# Substitutions in a minibinder against a restriction modification specificity protein

The target is a restriction modification system DNA specificity domain-containing protein from Bacillaceae.

Target sequence: MSIEEVCELISDCPHSTPKYIEEGQYPAIRSSDIELGKVDIINAKRVSEQDYLDRTKRIEPQKGDIIYCREGSGDVGKAVGKAGLLLDDKVCLAQRVVLLRPNIEQVLPTYFVYALNSPIMLKQVPLNISQTTSPRINISTLRKLSLPIAPPEIQQNIVNIIEKCLDIEQQANNFYKLDGNLDALRQSILAKALRGELGTNDPSEENAIELLKEVLQEKVK

Starting binder sequence: SYREEIEELFEDAIETSEELYEEMKKRLPEVVFEILGIAKERAMKLLEGLAELNKKVGDDEEDLRFYLEKVKKFIKRWDELVEKIKEFVEEQ

Modelled complex:
Amino acid sequence: MSIEEVCELISDCPHSTPKYIEEGQYPAIRSSDIELGKVDIINAKRVSEQDYLDRTKRIEPQKGDIIYCREGSGDVGKAVGKAGLLLDDKVCLAQRVVLLRPNIEQVLPTYFVYALNSPIMLKQVPLNISQTTSPRINISTLRKLSLPIAPPEIQQNIVNIIEKCLDIEQQANNFYKLDGNLDALRQSILAKALRGELGTNDPSEENAIELLKEVLQEKVK
Amino acid sequence: SYREEIEELFEDAIETSEELYEEMKKRLPEVVFEILGIAKERAMKLLEGLAELNKKVGDDEEDLRFYLEKVKKFIKRWDELVEKIKEFVEEQ
């Protein structure tokens, strides 16, 4: 099914540049505010109440909406195709994002954000963006992108399995950090570093380097 | 040896997971398989990375014994995920 088919509403952000103020009450959401499939308002830039009202007069973002990154640049081009579930009310959209409001009869918001961030969707993004210094996907193209949409009655079961997989990933990462004999592993990694054997393209070598960095950081405490 | 036991645990988990993947491919609707297969693929890369890390641990018997205890705990959780997916596949 396409994004257009499963959304009740798809709206571009306002075209104007937000007037950010340090002491504003209202978050203005950018691509940098999307992390791990969620919109994080804590460090989001803020706007005045008047700018919030102006930016939401056509469409007001609400809990359960998806904020989708449609434009990036340089290294930030990795942001194109990132999606975040909005968990808060009283926010507005900044620039380079699109609001997707799922039709809850067809797709759970949590399922929708996992599908949008899936490799199936993310593989479509490079095929559909401009090759300029500011890579982007047009909203008309975005509307037509195909999603892996399961039957609604099984979507929660799929979400539960995906969340279990994510928990296992977190436990695997903790396992890398919490190897119970840190001195022996640390000495092996340090010996390899001293011999100049680190820095290859071997993924296990990169994991060993990350473990070494974390061990050194823990010792500083 | 402890190293051989660690290697067997990872080899068995990988084989079991590959068998489950083929059952998922045969029995699940394509759209469901695409999403669940990707989540499993990400977890499989971590499992393989842990197996490779084992090869870089030294030959100290105490270190290998402690590492084996951690591997057993991780594999137990992995087996729980495999069973949850098997139950889901059987319901379809």

All structures and outcomes described here come from computation, and none has been measured experimentally.

## 1. Arginine 42 to methionine

Changing arginine 42 to methionine in the binder's second helix decreases predicted affinity relative to the starting design. Arg42 forms a salt bridge with target Glu169, which neutral methionine cannot do. That loss may explain why the variant has no reliable modelled position on the target.

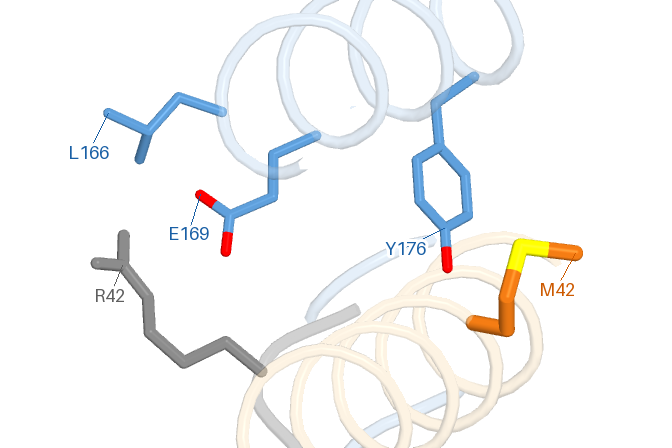
Arginine 42 to methionine, overlaid on the earlier pose, with the old side chain gray, the new one orange, and target Leu166, Glu169 and Tyr176 blue. Here and below, any dashes link polar atoms that lie close in one sampled model; the discussion ignores those that don't recur across predictions.

## 2. Leucine 36 to phenylalanine

With leucine 36 to phenylalanine, also in helix 2, the binder is much less likely to bind, by the model. Leu36 rests against target Ile158 and Ile161, whereas the variant cannot be placed with confidence. The rigid ring is hydrophobic too, but may be too bulky here.

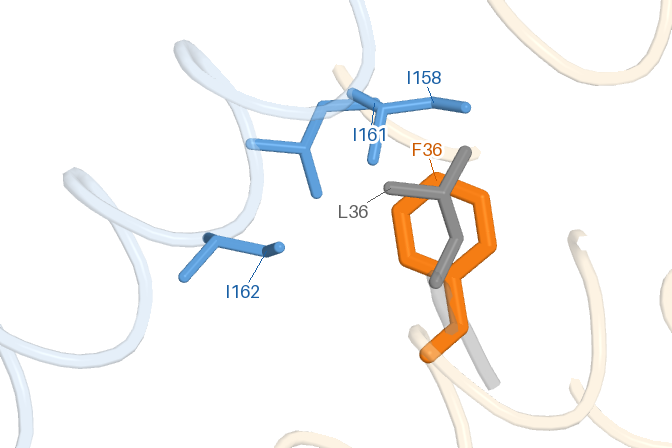
Leucine 36 to phenylalanine, beside target Ile158, Ile161 and Ile162.

## 3. Alanine 39 to tryptophan

Predicted affinity increases greatly on changing alanine 39 to tryptophan in helix 2. Alanine packs only against target Cys165, while tryptophan also reaches Ile162 and Leu166, probably covering nonpolar surface that a methyl group leaves open. Elsewhere, binder Phe74 gains contact with target Gln171, and binder Leu50 loses target Tyr176. This variant becomes the best design so far.

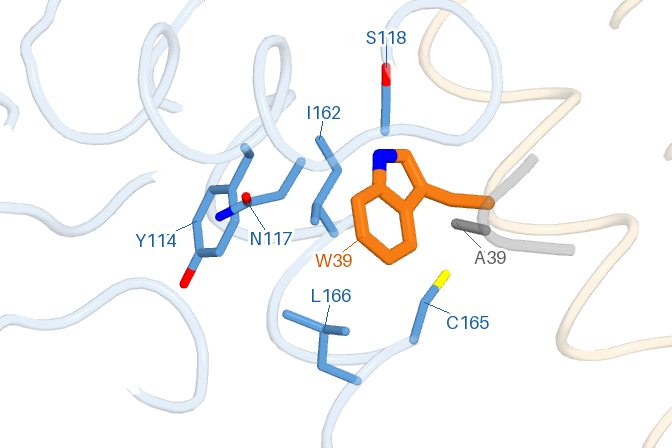
Alanine 39 to tryptophan, among target Tyr114, Asn117, Ser118, Ile162, Cys165 and Leu166.

## 4. Arginine 77 to glycine

In binder helix 3, arginine 77 to glycine leaves predicted affinity about the same. Arg77 forms a salt bridge with target Asp167 and lies against Gln171, while glycine only grazes target Lys164 and Ile168. Binder Phe74 also loses target Phe175, but binder Leu50 and Lys70 gain target Tyr176 and Leu178 respectively, which may compensate. The substitution is not kept.

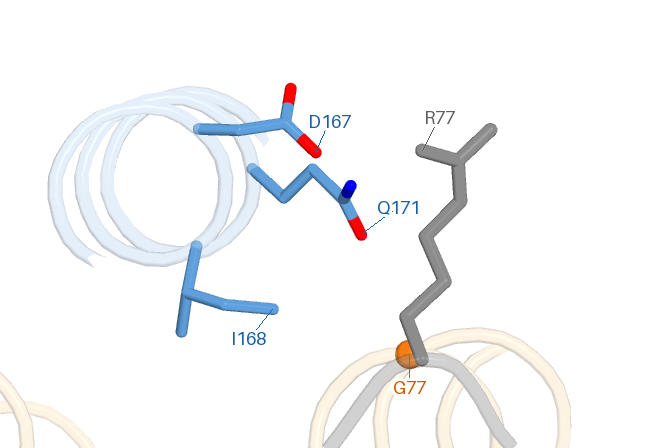
Arginine 77 to glycine, with target Asp167, Ile168 and Gln171.

## 5. Arginine 42 to tyrosine

Changing arginine 42 to tyrosine in helix 2 is expected to hurt badly. The salt bridge to target Glu169 is no longer possible, and no dependable complex emerges. Since methionine also lowers predicted affinity, the missing positive charge is a plausible common cause.

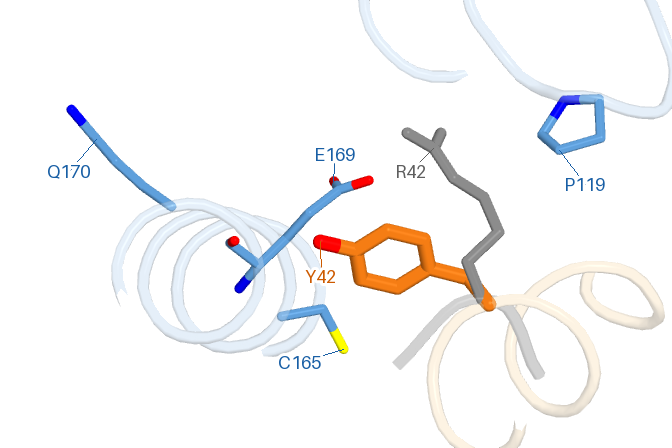
Arginine 42 to tyrosine, overlaid on the earlier pose near target Pro119, Cys165, Glu169 and Gln170.

## 6. Glutamate 62 to aspartate and leucine 81 to valine

Together, glutamate 62 to aspartate and leucine 81 to valine, both in helix 3, sharply decrease predicted affinity. Position 62 has no consistent target contact either way. Leu81 packs against target Cys165, whereas the shorter valine meets Lys164 instead, and binder Leu36 and Leu50 lose target Ile158 and Ala172 respectively. Looser packing is a possible cause, but neither substitution can be singled out.

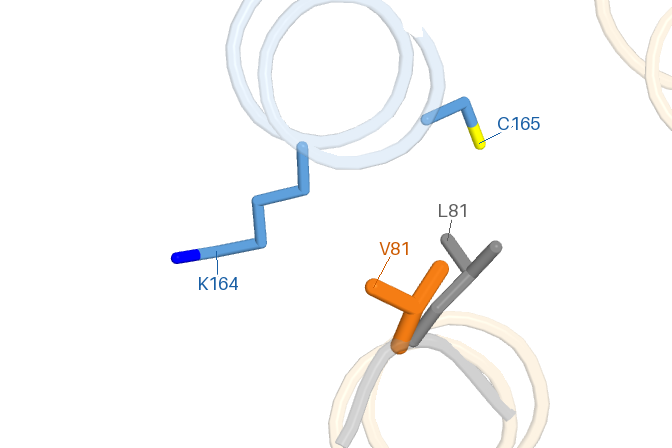
Leucine 81 to valine near target Lys164 and Cys165, with the old binder overlaid on the new pose.

## 7. Glutamine 92 to tryptophan

At the binder's C-terminus, glutamine 92 to tryptophan makes binding much less likely, by the model. Glutamine only brushes target Ile154, and tryptophan packs against it. However, binder Phe74 loses target Gln171 and Phe175, and binder Arg77 approaches the like charge of target Lys164. These distant costs may outweigh the local gain.

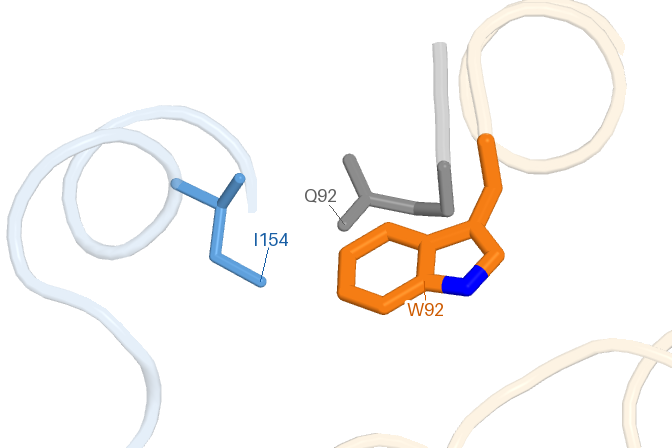
Glutamine 92 to tryptophan, beside target Ile154.

## 8. Phenylalanine 88 to serine

Changing phenylalanine 88 to serine in helix 3 increases predicted affinity. The ring lies against target Ile154, Asn157, Ile158 and Ile161. Serine retains Ile161 and forms a backbone hydrogen bond with Asn157.

The binder also shifts: its Leu28 gains target Ile161, its Val31 trades target Ile149 for Ala150, and its Ile35 trades target Ala115 and Pro148 for Tyr111. Removing the ring may let the helices settle more favorably. This variant becomes the best design so far.

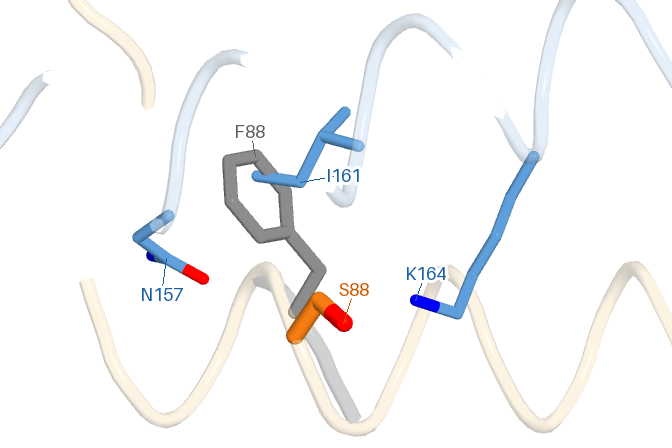
Phenylalanine 88 to serine near target Asn157, Ile161 and Lys164, with the old binder overlaid on the new pose.

## 9. Leucine 81 to phenylalanine

Leucine 81 to phenylalanine in helix 3 is expected to hurt. Leu81 now contacts target Asp167 and Ile168. Phenylalanine keeps both and adds Gln171, while binder Leu46 gains target Glu169. These added contacts do not explain the result.

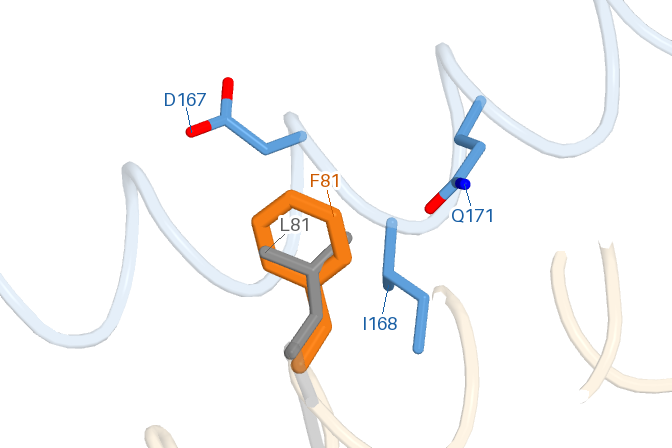
Leucine 81 to phenylalanine, with target Asp167, Ile168 and Gln171.

## 10. Valine 31 to methionine

Predicted affinity decreases steeply with valine 31 to methionine in helix 2. Valine sits against Pro148 and Ala150 in a target loop, but the variant's placement is uncertain. The site may suit a compact, branched side chain better than a long one.

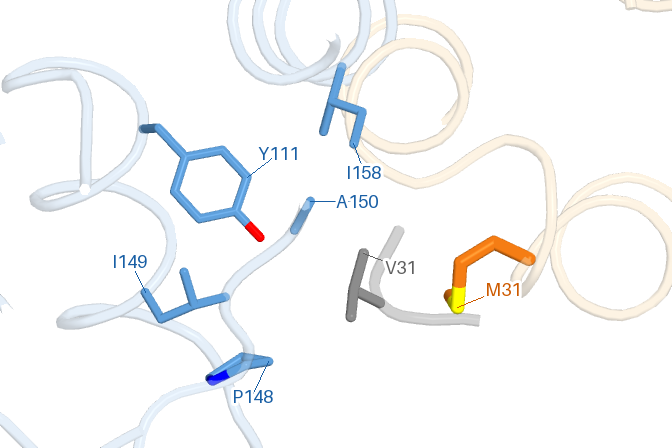
Valine 31 to methionine, overlaid on the earlier pose among target Tyr111, Pro148, Ile149, Ala150 and Ile158.

## 11. Isoleucine 85 to tyrosine

The variant with isoleucine 85 to tyrosine in helix 3 is far less likely to bind, by the model. Ile85 packs against target Lys164 and Cys165, whereas tyrosine yields no convincing complex. Its larger, polar-tipped ring may not fit against the target helix.

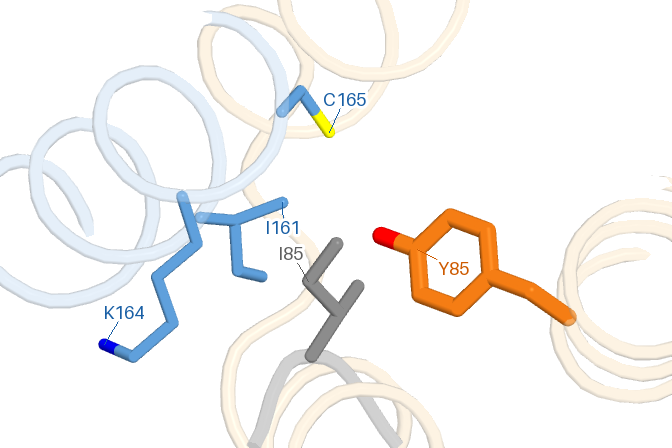
Isoleucine 85 to tyrosine, overlaid on the earlier pose near target Ile161, Lys164 and Cys165.

## 12. Glutamate 34 to aspartate and isoleucine 38 to serine

Combining glutamate 34 to aspartate with isoleucine 38 to serine, both in helix 2, is expected to help. Asp34 preserves glutamate's contact with target Pro148 and adds Ile120. Position 38 has no consistent target contact before or after. Smaller side chains may ease the helix's approach, though their separate contributions are unknown. Both join the best design so far.

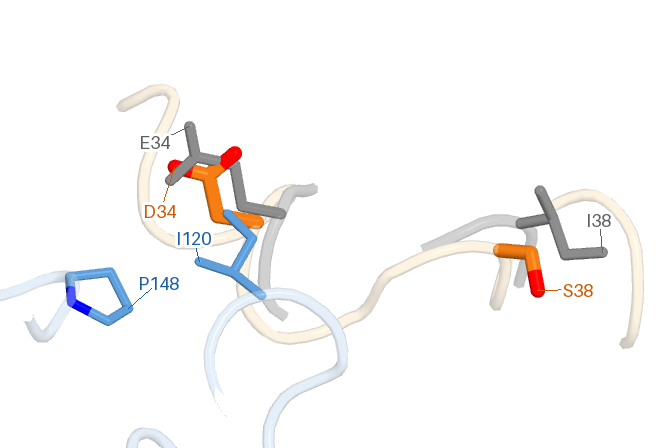
Glutamate 34 to aspartate and isoleucine 38 to serine, with target Ile120 and Pro148.

## 13. Valine 57 to glutamate

In a binder loop, valine 57 to glutamate greatly decreases predicted affinity. Valine makes no persistent target contact, yet the variant cannot be positioned reliably. The contacts offer no explanation, although a new charge might disturb the binder's own fold.

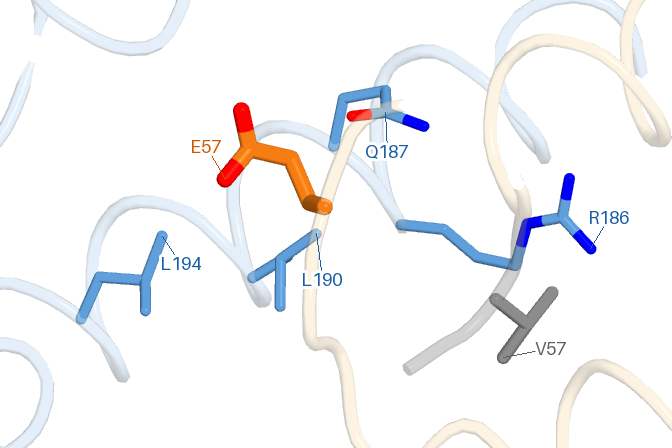
Valine 57 to glutamate, overlaid on the earlier pose with target Arg186, Gln187, Leu190 and Leu194.

## 14. Leucine 46 to lysine

Leucine 46 to lysine in helix 2 makes little difference to predicted affinity. Leucine contacts target Ala172, Asn173 and Tyr176, with a backbone hydrogen bond to the last. Lysine gives up Tyr176 but forms a salt bridge with target Glu169. That gain may also be offset elsewhere, as binder Arg77 loses its salt bridge to target Asp167 and binder Gln92 its hydrogen bond to target Asn157. Leucine stays.

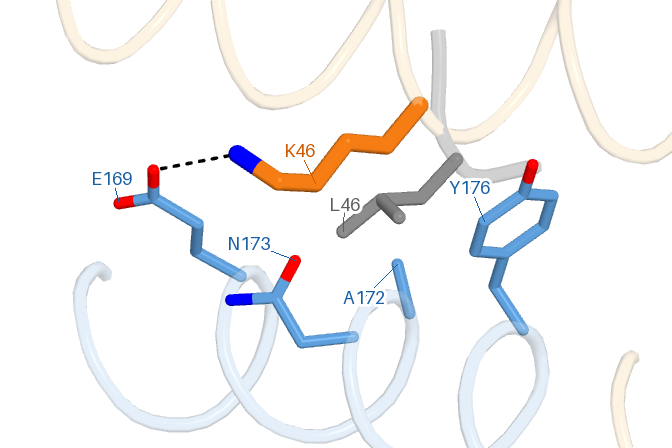
Leucine 46 to lysine, beside target Glu169, Ala172, Asn173 and Tyr176.

## 15. Glutamate 52 to alanine and valine 89 to lysine

Glutamate 52 to alanine in helix 2, paired with valine 89 to lysine in helix 3, is expected to hurt greatly. Position 52 has no regular target partner either way, and Lys89 loses valine's faint contact with target Ile161. The binder moves: its Phe74 gains target Ile168, but its Trp39 loses target Ile168 and Glu169, and its Leu81 loses target Asp167. This rearrangement may be the cause, but cannot be assigned to either substitution.

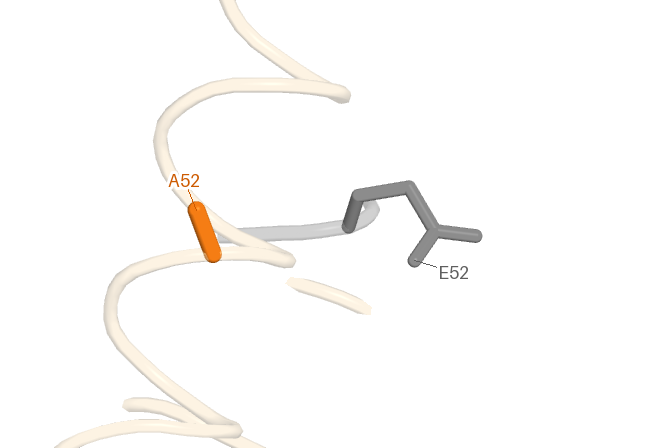
Glutamate 52 to alanine, with the old binder overlaid on the new pose and no target residue near enough to draw.

## 16. Arginine 42 to methionine

Made this time in the best design so far, arginine 42 to methionine strongly decreases predicted affinity. From helix 2, Arg42 packs against target Glu169 and pairs with its charge, while methionine again leaves the complex uncertain. A long, flexible side chain apparently does not suffice without the charge.

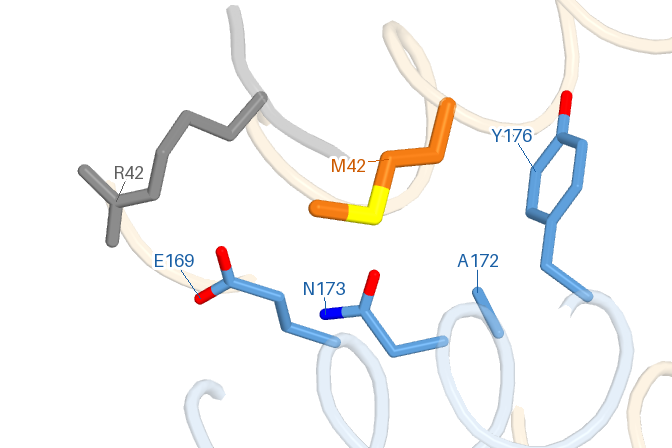
Arginine 42 to methionine, overlaid on the earlier pose near target Glu169, Ala172, Asn173 and Tyr176.

## 17. Lysine 40 to phenylalanine

With lysine 40 to phenylalanine in helix 2, the binder is more likely to bind, by the model. Lysine has no consistent target contact, and phenylalanine only skims target Cys165. The benefit may come from an accompanying shift, in which binder Val31, Ile35 and Leu36 gain target Ile149, Pro148 and Ile158 respectively. Meanwhile, binder Leu28 leaves target Ile161, and binder Ile35 leaves target Tyr114 and Ser118. The substitution is kept.

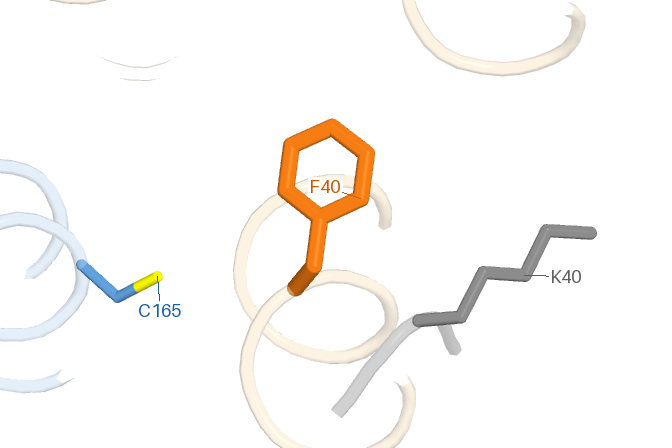
Lysine 40 to phenylalanine near target Cys165, with the old binder overlaid on the new pose.

## What the predictions favor

Variant 17 is the best overall, with predicted affinity far above that of the start. It carries alanine 39 to tryptophan, phenylalanine 88 to serine, glutamate 34 to aspartate, isoleucine 38 to serine and lysine 40 to phenylalanine.

Final binder sequence: SYREEIEELFEDAIETSEELYEEMKKRLPEVVFDILGSWFERAMKLLEGLAELNKKVGDDEEDLRFYLEKVKKFIKRWDELVEKIKESVEEQ

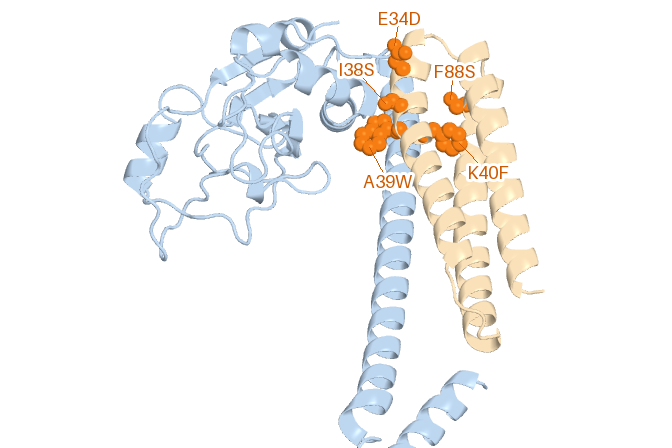
The whole final complex, with the target pale blue, the binder pale orange and side chains that differ from the start as orange spheres.

The predictions favor a largely hydrophobic face on binder helices 2 and 3. Position 39 suits a large aromatic: the final tryptophan packs among target Tyr114, Asn117, Ser118, Pro119, Ile162 and Leu166, and hydrogen bonds to the Tyr114 backbone. Position 42 favors arginine, opposite target Glu169.

Aliphatic side chains at binder positions 31, 35, 36, 81 and 85 cover the target's Pro148 loop and its helix from Ile158 to Ile168. Binder Leu50, Tyr67 and Phe74, never varied, extend this face over target Ala172 and Phe175. The model also prefers serine at binder position 88, aspartate 34 and serine 38 as a pair, and phenylalanine 40, perhaps through their effects on how the helices sit.

The binder changes to avoid, by these predictions, are neutral replacements at 42, bulkier side chains at 31, 36, 81 and 85, glutamate at 57 and tryptophan at 92, along with the pairs Asp62 with Val81 and Ala52 with Lys89.